The target is an HTH araC/xylS-type domain-containing protein from Niastella.

Target sequence: MNKDEPQPEADSANVDLIRSRLNNFMLQQQPFLKPHYKLKDLAEDLQMPLHQLSAFLNKRLGMHFTDYLNQFRIKYCEDLIKNEKPGKINMKDLVAKCGFHNRNTFTTAFKKFTGKTPSDYVRNRLYM

Starting nanobody, numbered sequentially rather than by an antibody scheme: EVQLVESGGGLVQAGGSLRLSCVASGIDLGSYTMAWYRQPPGNERDWVATIYFTGTNYADSVKGRFTVSRDNAKNTLYLQMNSLEPEDTATYYCWDFFLVIWGQGTLVTVSS

Predicted starting complex, target first:
């Protein structure tokens, strides 16, 4: 048995591997739709130490967990709006479907990632 | 399909400035979060700066010297680099938050 084999993925590839694991999990399991999903829940789901995950998001991705999480929520929300049938979009349902538990948090995140209020975004969609 | 093309790199003396561009096709840059990364020779890719539609964040090593911005009419992301140091020598990449691919990058060499 060759026990002197190096650990090739321990150094440089580790960052890209962690990023890929995070994004694949987020896209496939959509945990961001849960309104109380916390950093500790993500660490648990990925079987990763909490401090390691926190450091990775802040230092290697350059964003706080809330921004990371809400980016997926807002992307999902945009897709819902774009795919809606002609007719009125129920704003209260949209907030809940996208994993937010209140309108203020939803509106703040929506502006941060799209540059528009949800109402303006929906209004522009109707007239386009 | 979707393409991100970086440009604007070159050789510059320490203390100098460069502006990098990243032109997108196949996607609308005005949609979401973009970032700049850099890979120094023989090292891993490091995060440099993130831009949201509103708001930015910078790595400590570049804060105050680099500015990320976007021009949505040109579908272009920018990185203004001032007070360049030899440690800024790297290949610079732009990155869309939801994409998993990297372009060819643009090389910046800062000579002392």
């Amino acid at each position: 048995m060759n026990k002197d084999e190096p650990q090739p993925e321990a150094d440089s590839a580790n960052v890209d591997l962690i990023r890929s694991r995070l994004n694949n999990f987020m896209l496939q399991q959509q945990p961001f739709l849960k309104p109380h999903y916390k950093l500790k829940d993500l660490a648990e789901d990925l079987q990763m130490p909490l401090h390691q995950l926190s450091a990775f998001l802040n230092k290697r991705l350059g964003m706080h967990f809330t921004d990371y999480l809400n980016q997926f929520r807002i992307k999902y929300c945009e897709d819902l709006i774009k795919n809606e049938k002609p007719g009125k979009i129920n704003m209260k349902d949209l907030v809940a479907k996208c994993g937010f538990h209140n309108r203020n948090t939803f509106t703040t995140a929506f502006k941060k990632f799209t540059g528009k209020t949800p109402s303006d975004y929906v209004r522009n969609r109707l007239y386009m | 399909e979707v393409q991100l093309v970086e440009s604007g790199g070159g050789l510059v003396q320490a203390g100098g400035s460069l502006r990098l561009s990243c032109v997108a096709s196949g996607i609308d840059l005005g949609s979401y979060t973009m970032a700049w990364y850099r890979q120094p020779p023989g090292n891993e890719r490091d995060w440099v700066a993130t831009i949201y539609f509103t708001g930015t964040n910078y790595a400590d090593s570049v804060k105050g010297r680099f500015t990320v911005s976007r021009d949505n009419a040109k579908n272009t992301l920018y990185l203004q680099m001032n007070s360049l140091e030899p440690e800024d020598t790297a290949t610079y990449y732009c990155w869309d938050f939801f994409l998993v691919i990297w372009g060819q990058g643009t090389l910046v060499t800062v000579s002392s």

Nothing here has been tested at the bench: every structure and every effect on binding is a model's prediction.

The first variant is Tyr32Leu/Thr54Val. The binder's Tyr32, in CDR1, only grazes target Phe113, while Thr54, in CDR2, makes a backbone-to-backbone hydrogen bond with target Lys112. The modelled interface after these swaps is plausibly more stable, and the variant becomes the current lead. Leu32 finds no lasting partner, but Val54 keeps the bond and also rests against Lys112. A lysine's long hydrocarbon stem suits a nonpolar neighbor, which may explain some of the gain.

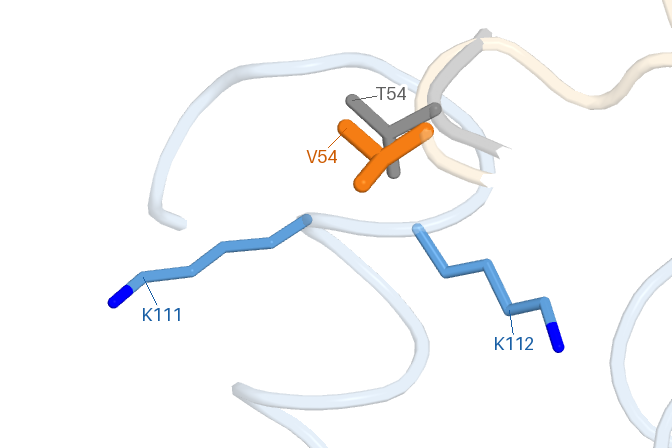
Thr54Val beside target Lys111 and Lys112, with the old side chain in gray, the new one in orange and the target's residues in blue. Throughout, dashed lines are the polar contacts of just the one model drawn; the discussion ignores those that don't recur across predictions.

Next comes Gly30Asn/Phe98Ile. The binder's Gly30 has no regular contact, while Phe98, in CDR3, lies against target Gln71, Phe72 and Lys75. Predicted affinity falls sharply, so the lead stays. Asn30 makes no lasting contact and Ile98 keeps the same partners, but neighboring Phe97 trades target Tyr68 and Phe72 for Leu61. The smaller, branched isoleucine may change how this loop sits.

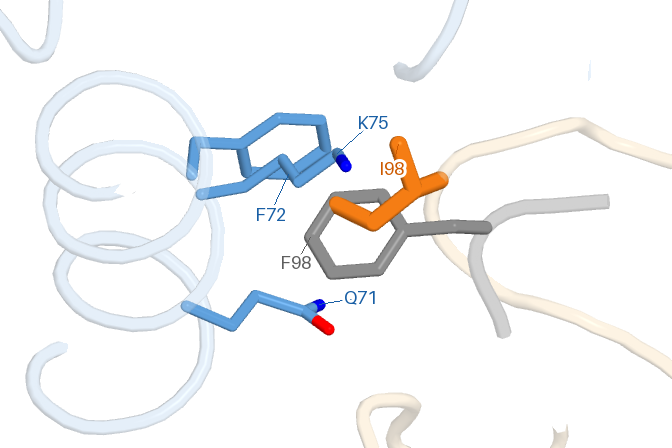
Phe98Ile with target Gln71, Phe72 and Lys75.

Phe53Gln/Phe97Tyr replaces two aromatic rings. The binder's Phe53 bonds backbone to backbone with target Lys112 and covers Phe113, Thr114 and Gly115, while Phe97 nestles among target Met63, Tyr68, Gln71 and Phe72. With these swaps in place, predicted binding is about the same, and the lead is unchanged. Gln53 keeps everything except Gly115. Tyr97 lies against target Leu61 and Met63 and hydrogen bonds to the Leu61 backbone, but binder Thr33 and Asn57 lose their bonds to the target. Gains and losses may cancel.

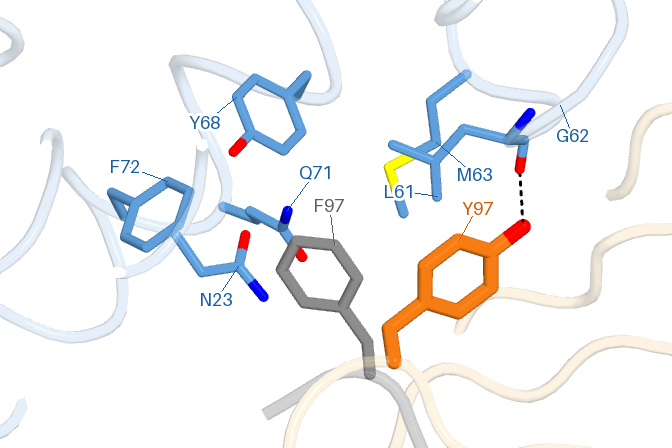
Phe97Tyr with target residues including Leu61, Met63, Tyr68 and Phe72.

Tyr52Glu/Phe53Tyr/Phe97Glu changes the same two positions plus the binder's Tyr52, which touches target Asp67, Lys112 and Phe113. Here's what the model says this does: it lowers affinity greatly, and the variant is dropped. No reliable binding position emerges, so there are no contacts to read. Plausibly, Glu52 is repelled by target Asp67 and Glu97 is poorly suited to largely nonpolar surroundings.

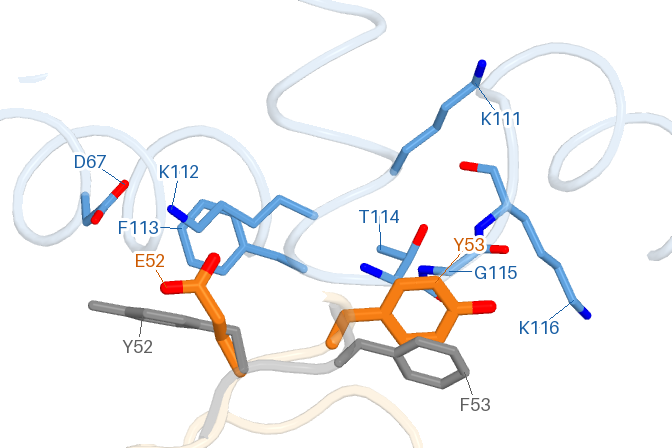
Phe53Tyr and Tyr52Glu laid onto the earlier design's pose, near target Asp67 and Lys111 through Lys116.

Phe53Gln/Phe97Gly/Phe98Met removes the binder ring over target Phe113 and both CDR3 rings around target Gln71 and Phe72. The prediction places it far below the current lead, which stands. Again the model cannot settle on a complex. Glycine has no side chain to fill the space at 97 and makes the loop more flexible, a likely cost, though the other swaps may share the blame.

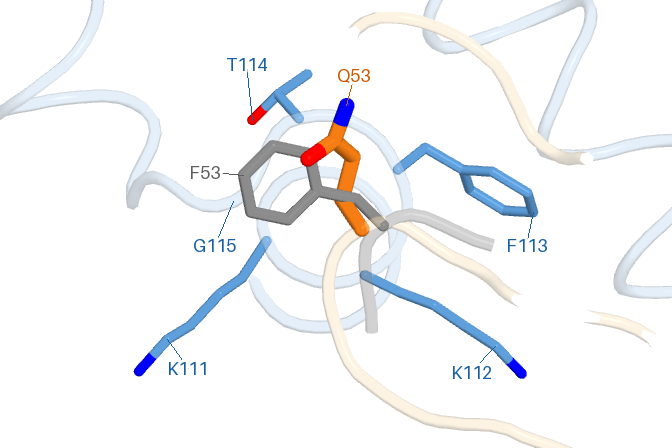
Phe53Gln with target Lys111 through Gly115.

In Gly30Asn/Phe53Asn/Phe98Met, the binder's Gly30 starts out free, Phe53 bonded to target Lys112, and Phe98 against target Gln71, Phe72 and Lys75. The computed interface is much less stable, and the swaps are discarded. Asn30 stays unengaged, Asn53 bonds to the backbone of Phe113 instead of Lys112, and Met98 misses Lys75. Binder Tyr52 also leaves target Asp67, and Phe97 leaves Tyr68 and Phe72, suggesting that both loops are unsettled.

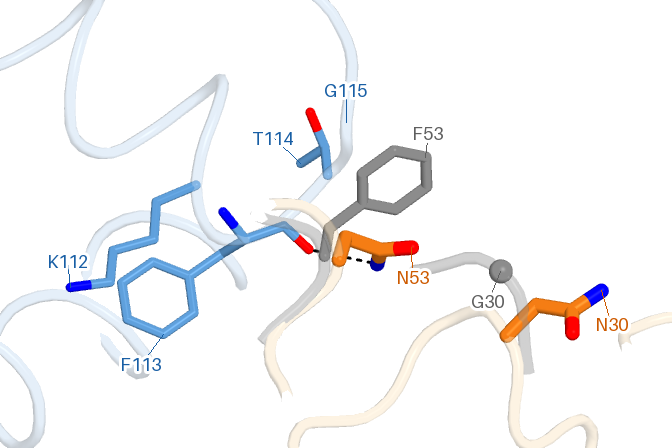
Phe53Asn and Gly30Asn with target Lys112 through Gly115.

Phe53Gln/Phe98Met again replaces the binder rings beside target Phe113 and Phe72. Expected affinity falls steeply, leaving the lead as it is. Gln53 holds the Lys112 backbone bond, but Met98 loses target Gln71. Binder Thr33, Tyr52 and Phe97 lose touch with target Gln71, Asp67 and Tyr68 respectively, despite a new salt bridge from binder Asp46 to target Arg60. Since Gln53 was tolerated earlier, Met98 is the likelier culprit in this setting.

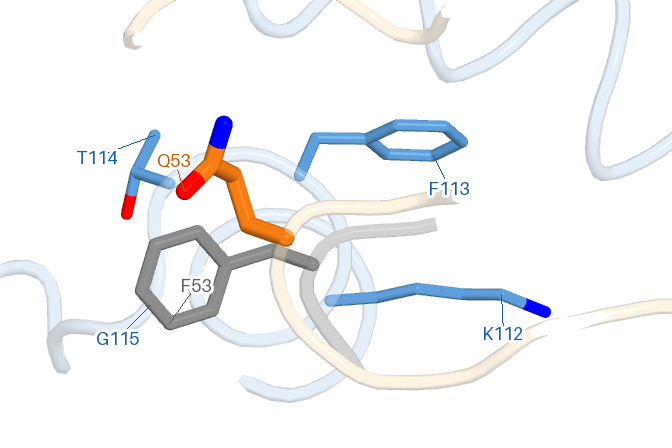
Phe53Gln with target Lys112, Phe113, Thr114 and Gly115.

Gly30Asn/Phe53Gln changes the binder's unengaged glycine and the ring covering target Phe113 through Gly115. With this pair in place, predicted binding is stronger, and it becomes the current lead. Gln53 retains the Lys112 bond and contact with Phe113 and Thr114, which Asn30 now brushes. Binder Ser31 gains a hydrogen bond to target Glu78, and Glu44 meets target Asp11. Both swaps appeared in poorly ranked variants that also changed Phe98, further implicating that position in those losses.

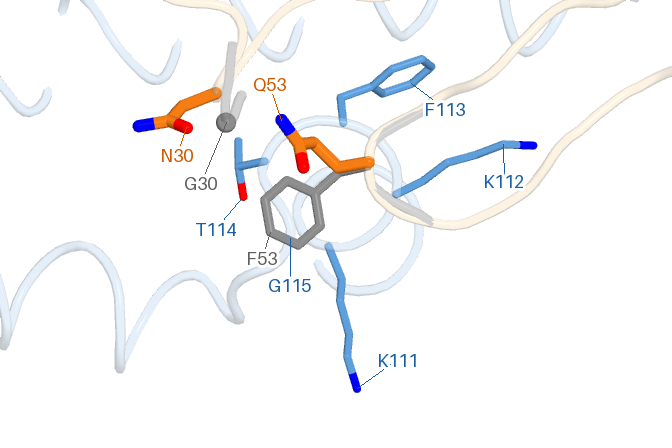
Phe53Gln and Gly30Asn with target Lys111 through Gly115.

Now comes Thr33Val/Phe97Leu/Val100Gln. The binder's Thr33 hydrogen bonds to target Gln71, Phe97 sits among target Met63, Tyr68, Gln71 and Phe72, and Val100 skims target Arg19. Here's the predicted effect: affinity rises, and all three swaps carry forward. Val33 gives up the bond but touches Met63, Gln71 and Phe113. Leu97 keeps Tyr68 and Gln71, and Gln100 reaches target Asn23. Binder Leu32 now settles against target Lys75 and Phe113, so closer nonpolar packing may outweigh the lost hydrogen bonds, which include Ser31's.

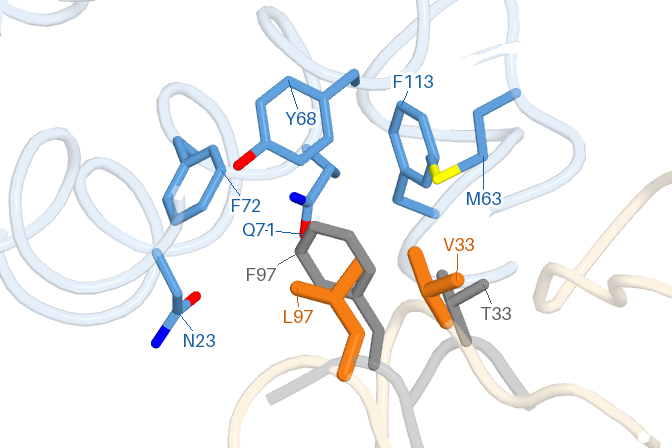
Phe97Leu and Thr33Val with target residues including Met63, Tyr68, Gln71 and Phe113.

Gln53Asn/Phe98Met/Gln100Arg alters the binder residues that meet target Lys112, the Gln71 helix and Asn23, respectively. The model ranks it far below the current lead, and it goes no further. Asn53 again switches its bond to the Phe113 backbone, Met98 retains only Lys75, and Arg100 hardly reaches Asn23. Binder Tyr37 and Thr50 lose hydrogen bonds too. The cost probably comes from loosening in several places.

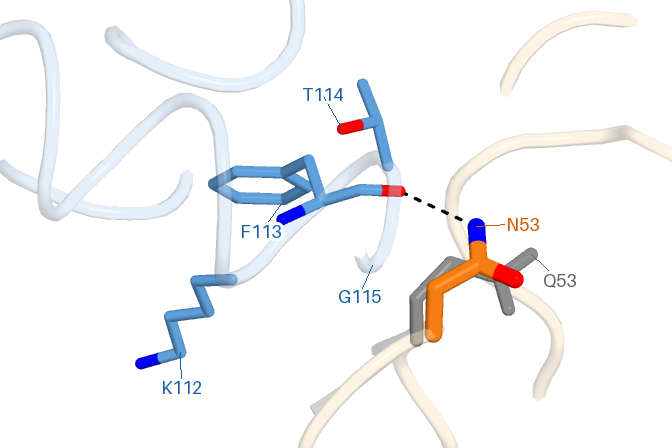
Gln53Asn with target Lys112 through Gly115.

In Leu32Ile/Gln53Lys/Phe98Val, the binder's Leu32 starts against target Ile74, Lys75 and Phe113, Gln53 against Phe113 and Thr114, and Phe98 against Gln71, Phe72 and Lys75. The predicted interface is far less stable, so the lead holds. Lys53 preserves the old contacts, but Ile32 loses Ile74 and Val98 only just reaches Lys75. Valine may be too short to span the gap to this helix.

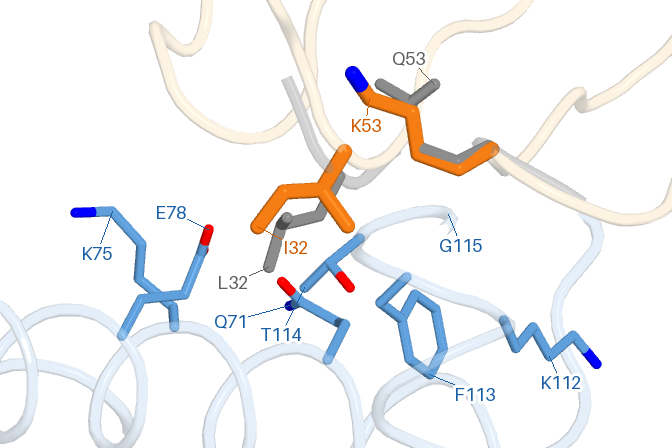
Gln53Lys and Leu32Ile with target residues including Lys75, Lys112 and Phe113.

Leu32Asp/Tyr52Phe/Asn57Gly changes that same binder leucine, the tyrosine touching target Met63, Asp67, Lys112 and Phe113, and the asparagine bonded to the backbone of target Gly62. Computed affinity drops a long way, and the variant is set aside. The binder shifts position, Asp32 and Gly57 lose their hold, and Phe52 touches only Met63 and Gln71. A charge probably fits poorly beside target Ile74 and Phe113, and the missing tyrosine hydroxyl may matter near Asp67.

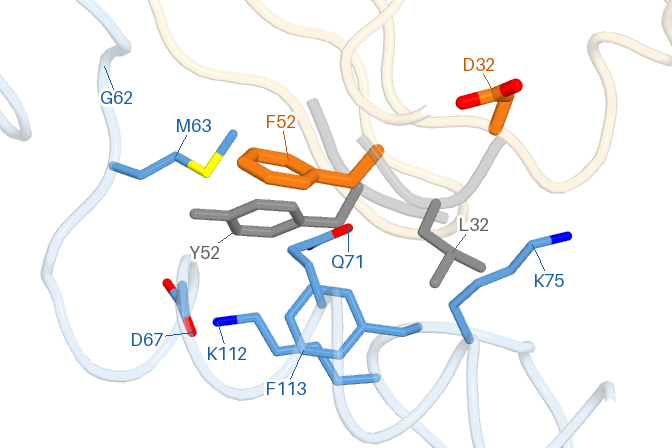
Tyr52Phe and Leu32Asp with target residues including Met63, Asp67, Lys75 and Phe113.

Leu32Tyr/Val33Thr/Val54Thr restores three starting residues. The binder's Leu32 and Val33 flank target Phe113, and Val54 leans on target Lys112. With the originals back, modelled binding is much weaker, and the lead is kept. Tyr32 hydrogen bonds to target Glu78, Thr33 to Gln71, and Thr54 adds a bond to the Lys112 backbone. Yet they give up packing against Ile74, Phe113 and Lys112, respectively. Polar groups must shed water to form such bonds, so nonpolar contact is plausibly worth more here.

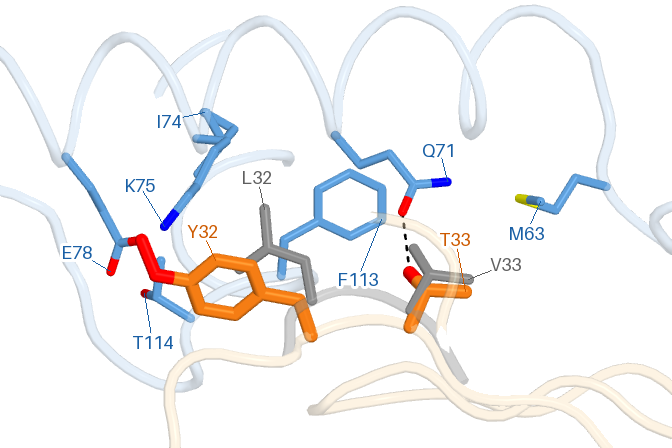
Leu32Tyr and Val33Thr with target residues including Gln71, Ile74, Glu78 and Phe113.

Next is Leu29Tyr/Leu97Tyr/Phe98Ile. The binder's Leu29 has no regular partner, Leu97 touches target Tyr68 and Gln71, and Phe98 touches target Gln71, Phe72 and Lys75. Here's what this does in the model: it raises affinity, making this the current lead. Tyr29 stays unengaged, Tyr97 bonds to the backbone of target Leu61 and rests on Met63, and Ile98 keeps Gln71 and Lys75. Binder Thr50 moves its bond from target Leu61 to Gly62. Ile98 fared badly beside Phe97, so its value may depend on its neighbors.

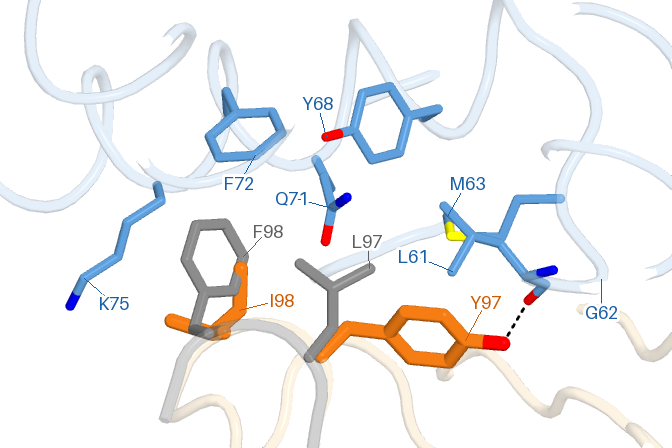
Leu97Tyr and Phe98Ile with target residues including Leu61, Met63, Gln71 and Lys75.

Thr50Ser/Tyr52Ser/Tyr97Lys targets three hydrogen-bonding binder residues: Thr50 bonds to target Gly62, Tyr52 to Asp67 and Tyr97 to Leu61. The prediction puts it far below the current lead, and it is dropped. The model finds no dependable docking arrangement. Both tyrosines lay against target Met63, and a tiny serine and a charged lysine are probably poor substitutes for their rings.

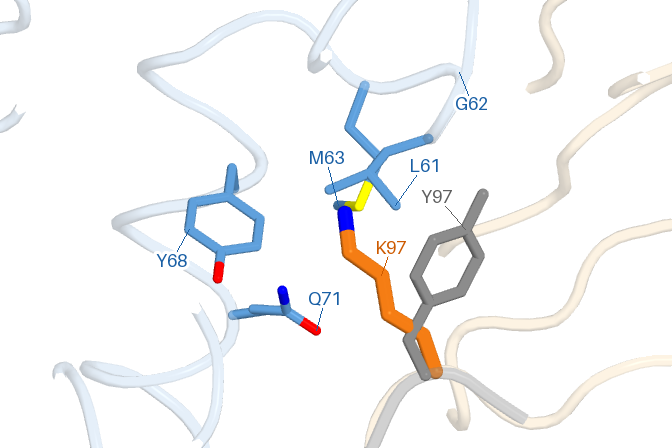
Tyr97Lys laid onto the earlier design's pose, with target Leu61, Gly62, Met63, Tyr68 and Gln71.

Ser31Thr/Asn57Ala/Gln100Glu works at the margins. The binder's Ser31 and Asn57 lightly brush target Phe113 and Gly62, and Gln100 rests against target Asn23. The modelled interface is plausibly less stable, so the lead remains. Thr31 and Ala57 make no steady contact, while Glu100 keeps Asn23. In the binder's framework, Glu44 leaves target Ser12 and Trp102 leaves Arg19, but other contacts form, and no clear cause stands out.

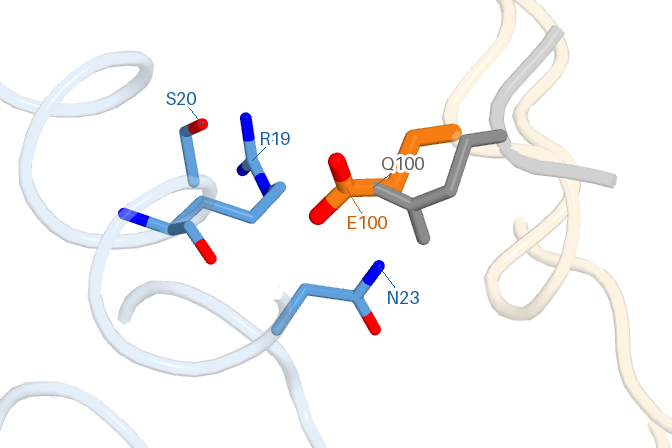
Gln100Glu with target Arg19, Ser20 and Asn23.

Tyr52Lys/Ile98Glu introduces two charges. The binder's Tyr52 bonds to target Asp67 and touches Met63, Lys112 and Phe113, while Ile98 meets target Gln71 and Lys75. Predicted affinity falls, and neither swap is kept. Both form salt bridges, Lys52 with Asp67 and Glu98 with Lys75, but contact with Met63 and Gln71 is lost. The charge pairs apparently do not repay the lost packing and the cost of shedding water.

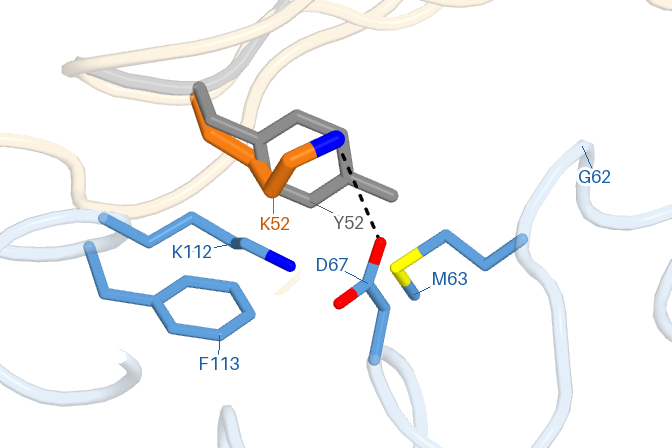
Tyr52Lys with target Gly62, Met63, Asp67, Lys112 and Phe113.

Tyr97Phe/Ile98Met changes the binder tyrosine bonded to target Leu61 and the isoleucine against target Gln71 and Lys75. With these swaps in place, expected binding is about the same, and the lead is retained. Phe97 cannot make the bond but lies against Leu61 and Met63, while Met98 adds target Phe72. Extra packing may offset the missing bond. Methionine at 98, previously seen only in large losses, is tolerated in this setting.

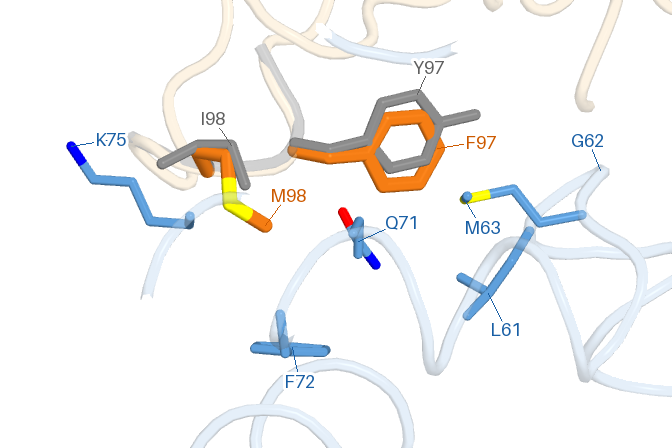
Tyr97Phe and Ile98Met with target residues including Leu61, Met63, Gln71, Phe72 and Lys75.

The best design overall is the Leu29Tyr/Leu97Tyr/Phe98Ile variant. It differs from the start by Leu29Tyr/Gly30Asn/Tyr32Leu/Thr33Val/Phe53Gln/Thr54Val/Phe97Tyr/Phe98Ile/Val100Gln and is predicted to bind far better, with a confidently modelled interface.

Final sequence: EVQLVESGGGLVQAGGSLRLSCVASGIDYNSLVMAWYRQPPGNERDWVATIYQVGTNYADSVKGRFTVSRDNAKNTLYLQMNSLEPEDTATYYCWDYILQIWGQGTLVTVSS

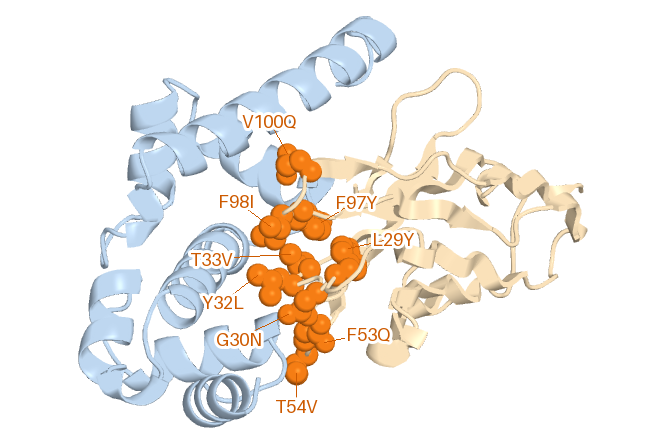
The whole final complex, with the target in pale blue, the binder in pale orange and the side chains that differ from the start as orange spheres.

For this target, the predictions favor compact nonpolar side chains around its Phe113 and Lys112: leucine at binder position 32 and valine at 33 and 54. They favor tyrosine at 52, which combines packing with a hydrogen bond to target Asp67. Glutamine at 53 preserves the backbone bond to Lys112, which asparagine loses.

In CDR3, the predictions favor a sizeable uncharged residue at 97, such as tyrosine or phenylalanine against target Met63. Position 98 suits a hydrophobic side chain long enough to reach target Gln71 and Lys75, with the best choice depending on its surroundings. Around this core, binder Tyr37, Glu44, Trp47 and Thr50 hold target Arg60 through Gly62, Trp95 and Trp102 meet Arg19, and Gln100 meets Asn23.

Since every swap came with others, these preferences are inferences. The predictions argue against charges at binder positions 32, 52, 97 and 98, against very small residues at 52, 97 or 98, and against trading close nonpolar contact for extra hydrogen bonds or salt bridges.